Q: An exposed tryptophan stands out on the strands of this target, an archaeal OB domain-containing protein. How does the nanobody meet it?

The target sequence is MKAKDLRAESKVDSIELTVTSKGEVREFSSRSGAVGKVCDCKVKDADGDELQVTLWNEEIERVQANDRIRISNGWVREWRGNLQVSAGRYGRLEVLK

The starting nanobody is QVQLQESGGGLVQAGGSLRLSCAASGNFIRDRPVGWYRQAPGKERELVAGITSGGSTDYADSVKGRFTISRDNAKNTVYLQMNSLKPEDTAVYYCAVAKGTLPDGDEIYAYWGQGTQVTVSS

Predicted structure:
Amino acid sequence: MKAKDLRAESKVDSIELTVTSKGEVREFSSRSGAVGKVCDCKVKDADGDELQVTLWNEEIERVQANDRIRISNGWVREWRGNLQVSAGRYGRLEVLK
Amino acid sequence: QVQLQESGGGLVQAGGSLRLSCAASGNFIRDRPVGWYRQAPGKERELVAGITSGGSTDYADSVKGRFTISRDNAKNTVYLQMNSLKPEDTAVYYCAVAKGTLPDGDEIYAYWGQGTQVTVSS
Repeated sequence: MKAKDLRAESKVDSIELTVTSKGEVREFSSRSGAVGKVCDCKVKDADGDELQVTLWNEEIERVQANDRIRISNGWVREWRGNLQVSAGRYGRLEVLK
Repeated sequence: QVQLQESGGGLVQAGGSLRLSCAASGNFIRDRPVGWYRQAPGKERELVAGITSGGSTDYADSVKGRFTISRDNAKNTVYLQMNSLKPEDTAVYYCAVAKGTLPDGDEIYAYWGQGTQVTVSS
């Protein structure tokens, strides 16, 4: 899939992205009491279209600027007018060579 | 960059009241889920009160009937009215704004203020 095919509040089967920068790492608390870390990254697809990827917990240390990544069975959210993709609970984030 | 600012904390005697305010730059708070958390020394940060984008509220059992969360979208501000305060309510109170939800619908608060101290003397 490409960035232009994504819709907020929908699944993404597979998308390949290049990380251009990592944002600030933030602590989170969930309403149910879970705690952890979250980081938004700026990314581009093969067409050069920009979007964001949300990294959760251990994903943050696995992903660096300029990495190519694949997200499978991911989820698309909208935040502050930007689409954000994450692997979430059931998806997978892979760092490609 | 979003900045959240709590105000209204202070020292109050048991049985007293305080009203906390949480404001942010721009429209960051407007129509978003907001939570008030507190953290006492040596304890974990706990959710005290939440308000959804639609205005529904929920409370920790320890504060039900005493605390009221509310919002004023025209002022981009969320409030926590705290009545019948007890020494156990002594803590730093934090405003938090939701970033989104996990796939299971669990709300995620990732934007935090600096905190305001509330001290309740006996």

A: Numbering runs sequentially along each chain, without an antibody scheme. The binder's Phe28, Arg32 and Tyr111 rest against that tryptophan, target Trp79, while CDR3 also follows the target's stretch from Ser29 to Ser32. All structures and binding effects here are computed estimates that only experiments could confirm.

Q: What does the first trial, Asp58 to Gln in the binder's CDR2, do?

A: It ranks about the same, so the parent sequence stays. A salt bridge with target Arg31 gives way to simple packing, and binder Asp104 gains a bridge to target Arg89. The charge at 58 appears dispensable.

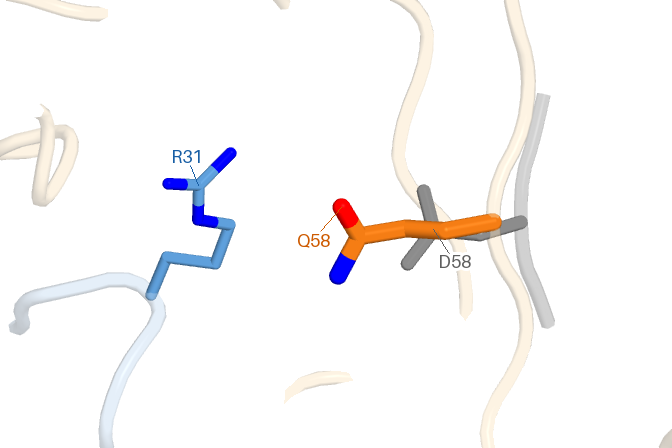
Asp58 to Gln beside target Arg31, with the old side chain gray, the new one orange and target residues blue. In every panel, a dashed line is a polar contact in that particular model; some don't hold up in repeat predictions, and the text doesn't count them.

Q: And Tyr109 to Ile, in CDR3?

A: It underperforms badly in silico and is dropped. The tyrosine pairs its backbone with target Ser29 and hydrogen-bonds to Arg31. With isoleucine the nanobody cannot be placed reliably, which suggests that the side chain matters as well as the backbone.

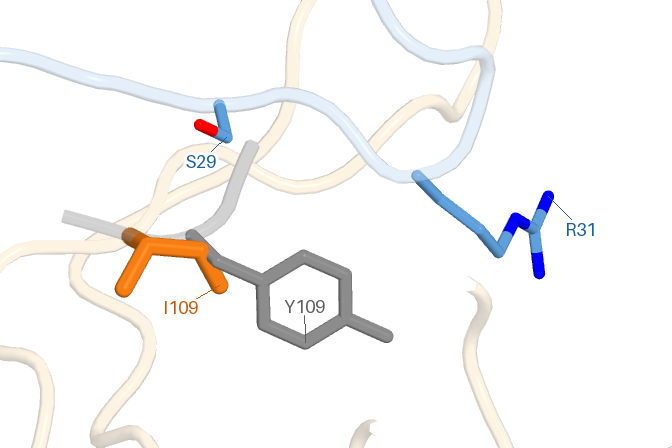
Tyr109 to Ile, with target Ser29 and Arg31.

Q: What about Phe28 to Gln, Asp106 to Tyr and Tyr111 to Ala together?

A: The predicted effect is strongly negative. In the parent sequence, Phe28 and Tyr111 lie against target Trp79, and Asp106 hydrogen-bonds to the target from Ser30 to Ser32. No dependable complex emerges, and the blame cannot be divided.

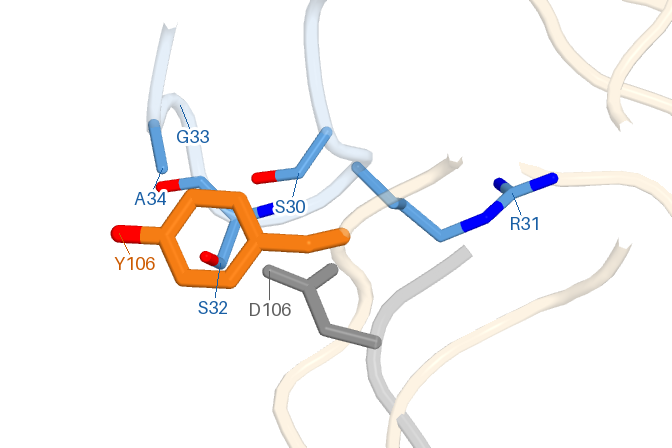
Asp106 to Tyr, overlaid on the parent pose, with target Ser30, Arg31, Ser32, Gly33 and Ala34.

Q: Next come Arg32 to Gly, Leu102 to Ala and Ala110 to Gly.

A: These rank far worse, with an uncertain binding mode. Binder Arg32 leans on target Trp79, while Leu102 only grazes Arg77 and Ala110 brushes Arg26, Glu27, Phe28 and Val38. The glycines may loosen the loops, but no mutation is isolated.

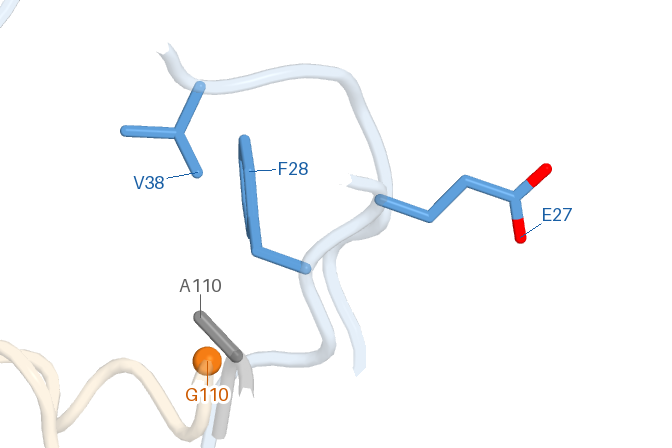
Ala110 to Gly, with target Glu27, Phe28 and Val38.

Q: How does Tyr111 to Gly fare alone?

A: It is predicted to impair binding severely. The tyrosine sits against target Arg26 and Trp79 and hydrogen-bonds to the latter. Glycine removes the ring and frees the backbone, and either change could explain why no convincing pose remains.

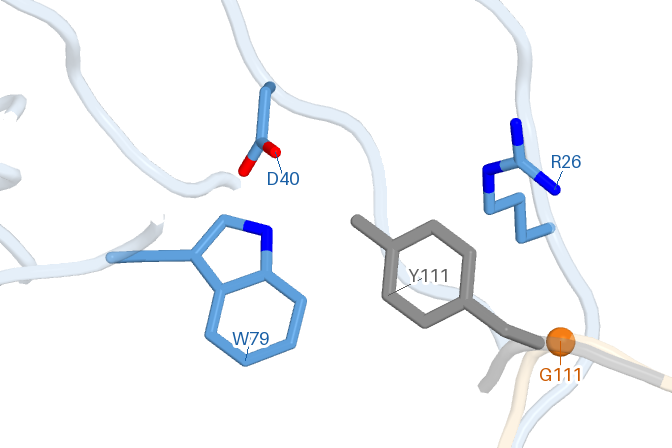
Tyr111 to Gly, overlaid on the parent pose, with target Arg26, Asp40 and Trp79.

Q: Suppose Tyr111 goes to Trp, along with Gly50 to Phe and Ala98 to Asp?

A: That variant is far inferior by the score and has no settled placement. Gly50 only skims target Arg31, and Ala98 skims Trp79. Added bulk or charge could disrupt either spot, so this does not show whether tryptophan alone is tolerated at 111.

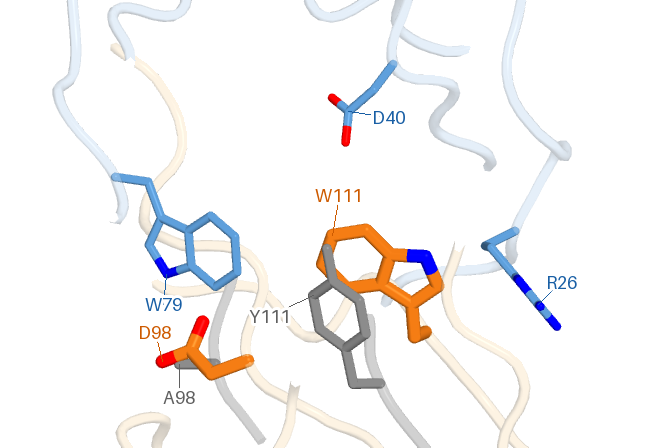
Tyr111 to Trp and Ala98 to Asp, with target Arg26, Asp40 and Trp79.

Q: What happens with Tyr109 to Leu?

A: It ranks much worse. The arrangement along target Ser29 and Arg31 is no longer predicted with confidence. Leucine lacks isoleucine's branch next to the backbone, so the missing tyrosine ring or hydroxyl is the likelier shared cause.

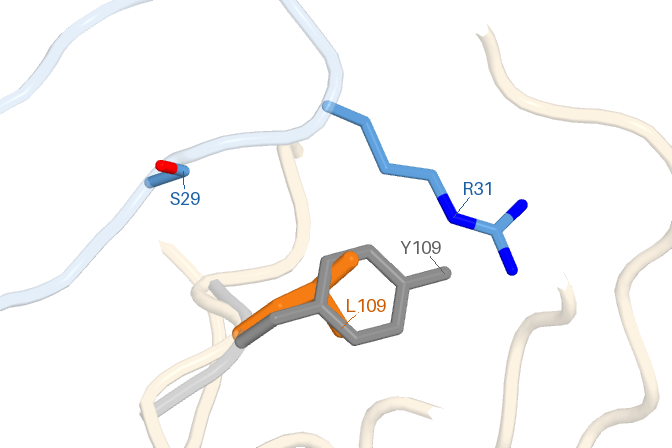
Tyr109 to Leu, with target Ser29 and Arg31.

Q: And Asp106 to Leu by itself?

A: The predicted effect is sharply negative, and the pose becomes unreliable. Aspartate hydrogen-bonds to target Ser30 and Ser32 and to the backbone of Arg31 and Ser32. Leucine is similar in size but nonpolar, so it probably leaves this loop's donors unsatisfied. The starting design remains the parent sequence.

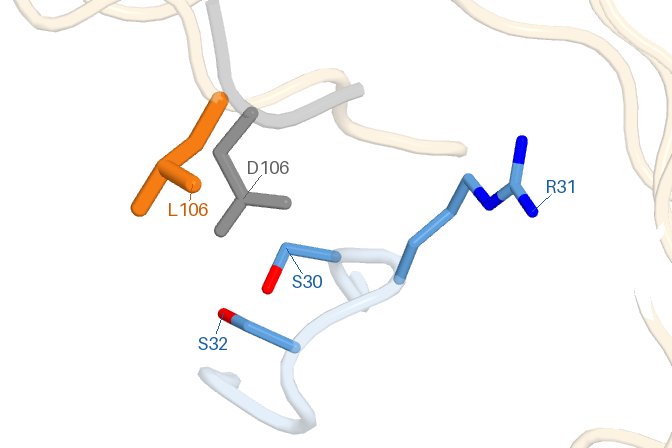
Asp106 to Leu, with target Ser30, Arg31 and Ser32.

Q: What does Gly100 to Phe do in CDR3?

A: It outperforms the start in silico and becomes the parent sequence. Glycine has no lasting target contact, whereas the ring settles on target Thr54, Trp56 and Arg77, apparently covering unused surface. Binder Pro103 also meets Trp75, Asp104 bridges to Arg89 and Tyr109 presses on Ser29, although Lys99 leaves Val38.

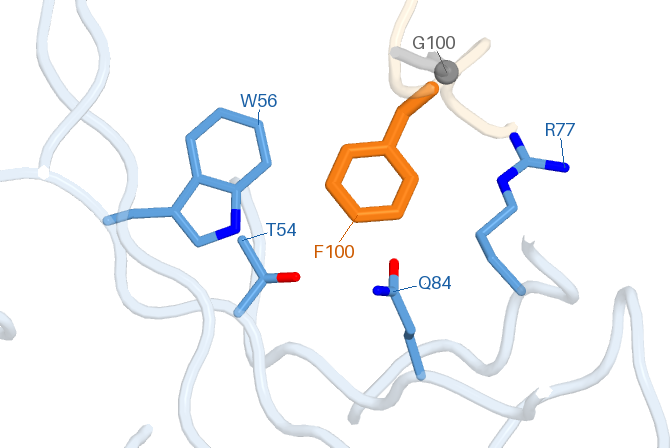
Gly100 to Phe, with target Thr54, Trp56, Arg77 and Gln84.

Q: On that parent, what of Lys99 to Arg, Thr101 to Ser and Tyr109 to Lys?

A: The trio ranks far worse and yields no trustworthy complex. In the parent sequence, Lys99 bridges to target Asp40 and hydrogen-bonds to Gln84, and Thr101's backbone binds Arg77. Replacing Tyr109 is the natural suspect, given the earlier trials and a new positive charge near target Arg31, but the others may contribute.

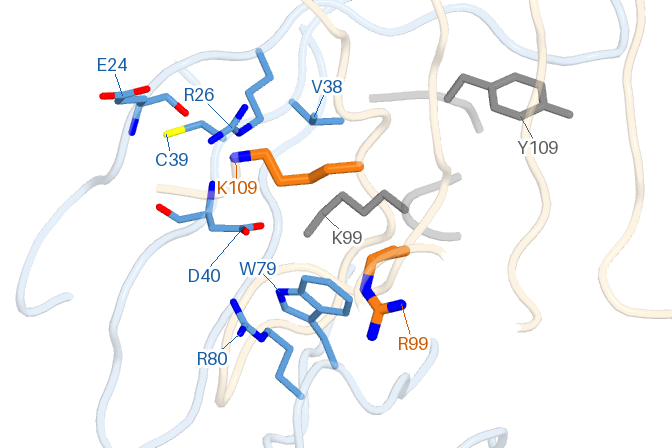
Lys99 to Arg and Tyr109 to Lys, overlaid on the parent pose, with target Glu24, Arg26, Val38, Cys39, Asp40, Trp79 and Arg80.

Q: How about Asp104 to Asn, Asp106 to Leu and Glu107 to Tyr?

A: They are predicted to impair binding greatly, leaving the placement unclear. Both aspartates bridge to target Arg89 in the parent sequence, and Glu107 bridges to Arg31, so this strips negative charge from a loop facing arginines. The leucine, already harmful alone, may be explanation enough.

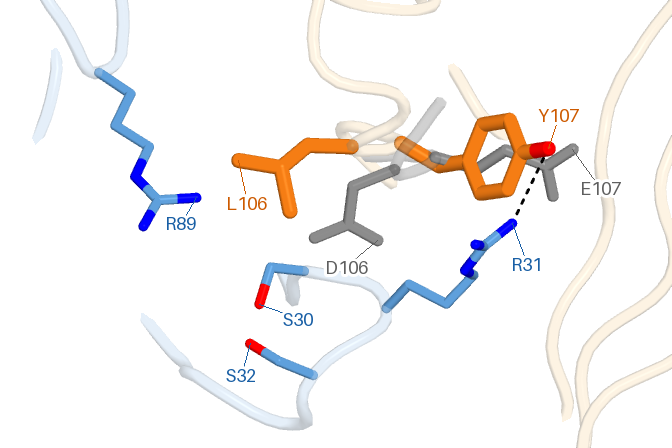
Asp106 to Leu and Glu107 to Tyr, with target Ser30, Arg31, Ser32 and Arg89.

Q: Then Phe28 to Asp, Thr52 to Pro and Tyr111 to Lys?

A: This set underperforms by a wide margin in silico. Asp28 gives up the contact with target Trp79, Pro52 only just reaches Arg31, and Lys111 puts a positive charge near Arg26, where the tyrosine ring used to lie. Binder Ala110 gains contact with target Phe28, while Tyr109 loses its hydrogen bond to Arg31. Repulsion at 111 is a plausible contributor, though it is not isolated.

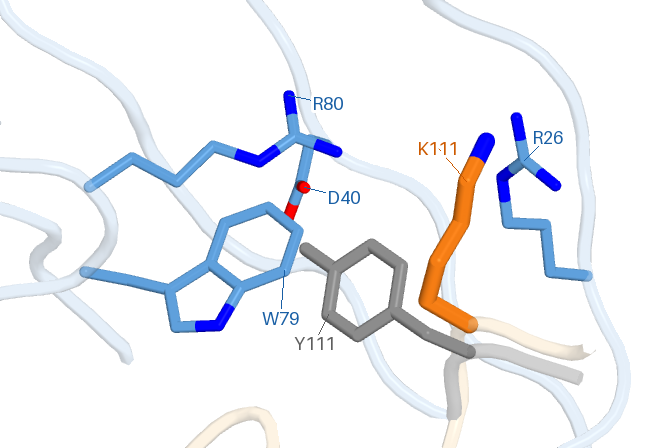
Tyr111 to Lys, with target Arg26, Asp40, Trp79 and Arg80.

Q: What does Glu107 to Ala do alone?

A: The predicted effect is neutral, and the parent sequence is unchanged. Alanine keeps the backbone pairing with target Arg31 but gives up the salt bridge and packing. Binder Leu47 now touches that arginine, and Tyr109's hydrogen bond to it disappears. The backbone seems to be what counts at 107.

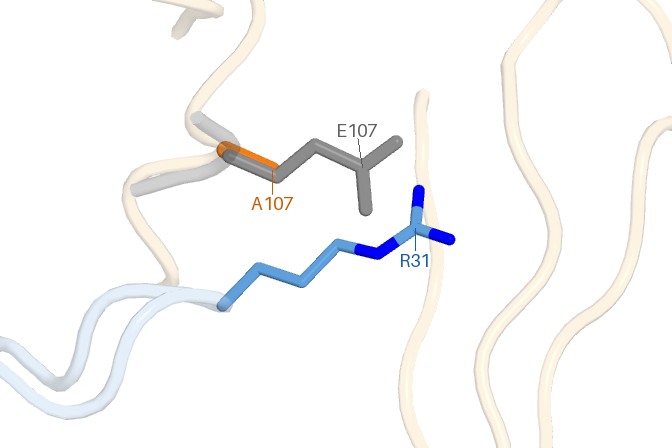
Glu107 to Ala, with target Arg31.

Q: And Lys99 to Leu, Thr101 to Val and Glu107 to Ala together?

A: They are far superior by the score and form the new parent sequence. Leu99 trades lysine's salt bridge for packing on target Val38, Asp40 and Thr54, with backbone hydrogen bonds to Trp79 and Gln84. Val101 retains the backbone bond to Arg77 and nestles against Arg77 and Trp79, while Ala107 still pairs with Arg31.

Binder Phe100 shifts off Thr54 and adds Trp75, Gln84 and Ser86. Binder Phe28 leaves Trp79, and Tyr109 again loses its hydrogen bond to Arg31. Since Ala107 is neutral alone, the gain probably comes from closer nonpolar packing at 99, 101 or both.

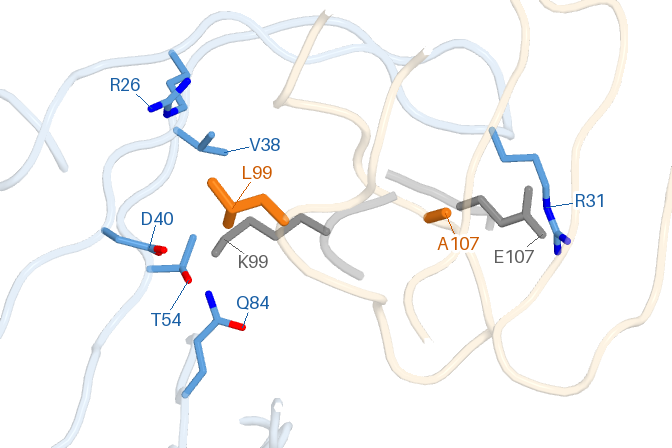
Lys99 to Leu and Glu107 to Ala, with target Arg26, Arg31, Val38, Asp40, Thr54 and Gln84.

Q: What does Tyr109 to Ala do to this parent?

A: It ranks far worse, with no well-defined pose. Here the tyrosine pairs with target Ser29's backbone and lies against Ser29 and Arg31. Its hydrogen bond to Arg31 is already absent, so the flat ring looks like the feature that alanine, leucine and isoleucine all lack.

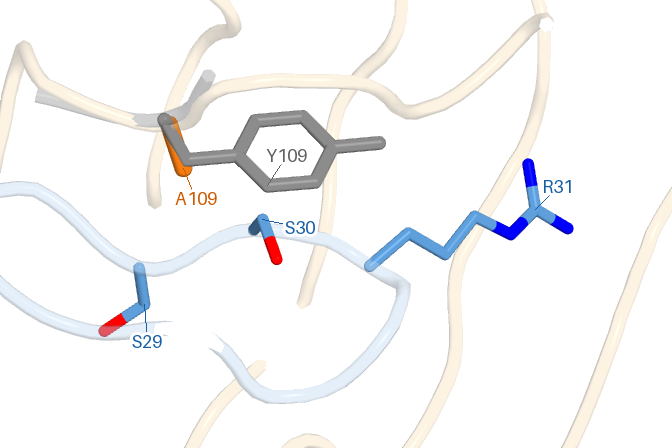
Tyr109 to Ala, with target Ser29, Ser30 and Arg31.

Q: And Arg30 to Lys, in CDR1?

A: The ranking is essentially level, so the mutation is not kept. Binder Arg30 sits near the like-charged target Arg80, while lysine makes no persistent contact. Relieving that proximity brings no evident predicted benefit.

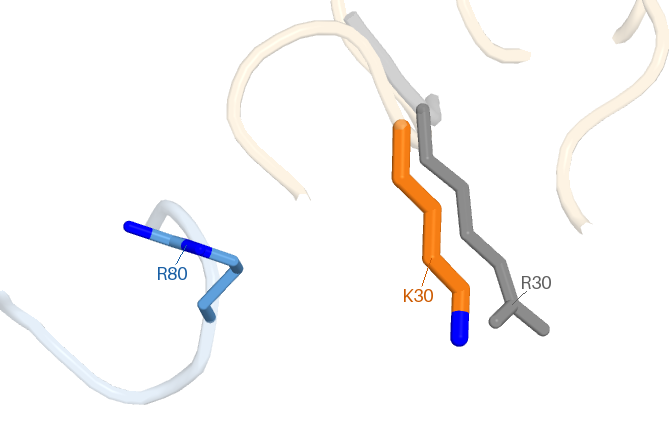
Arg30 to Lys, with target Arg80.

Q: Which design comes out best overall?

A: The one carrying Lys99 to Leu, Gly100 to Phe, Thr101 to Val and Glu107 to Ala. It ranks far better than the start, and its interface is predicted with confidence.

Its sequence is QVQLQESGGGLVQAGGSLRLSCAASGNFIRDRPVGWYRQAPGKERELVAGITSGGSTDYADSVKGRFTISRDNAKNTVYLQMNSLKPEDTAVYYCAVALFVLPDGDAIYAYWGQGTQVTVSS

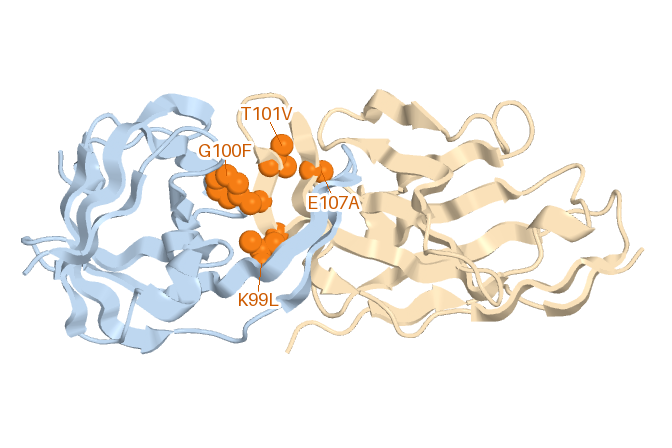
The whole final complex, with the target pale blue, the binder pale orange and side chains that differ from the start as orange spheres.

Q: So what does this target want from a binder?

A: The predictions favor a CDR3 that combines nonpolar packing with polar anchoring. On the target's strands, they favor an aromatic ring at binder position 100 against Trp56, Trp75 and Arg77, flanked by aliphatic residues at 99 and 101 that reach Val38 and Trp79. Along the target's Ser29 to Ser32, they favor backbone pairing from 107 and 109, aspartate at 106 and tyrosine at 109. Tyr111 belongs against target Arg26.

Avoid aliphatic replacements at 109, leucine at 106, and glycine or probably a positive charge at 111. The salt bridges from 58, 99 and 107 appear expendable in the settings tried.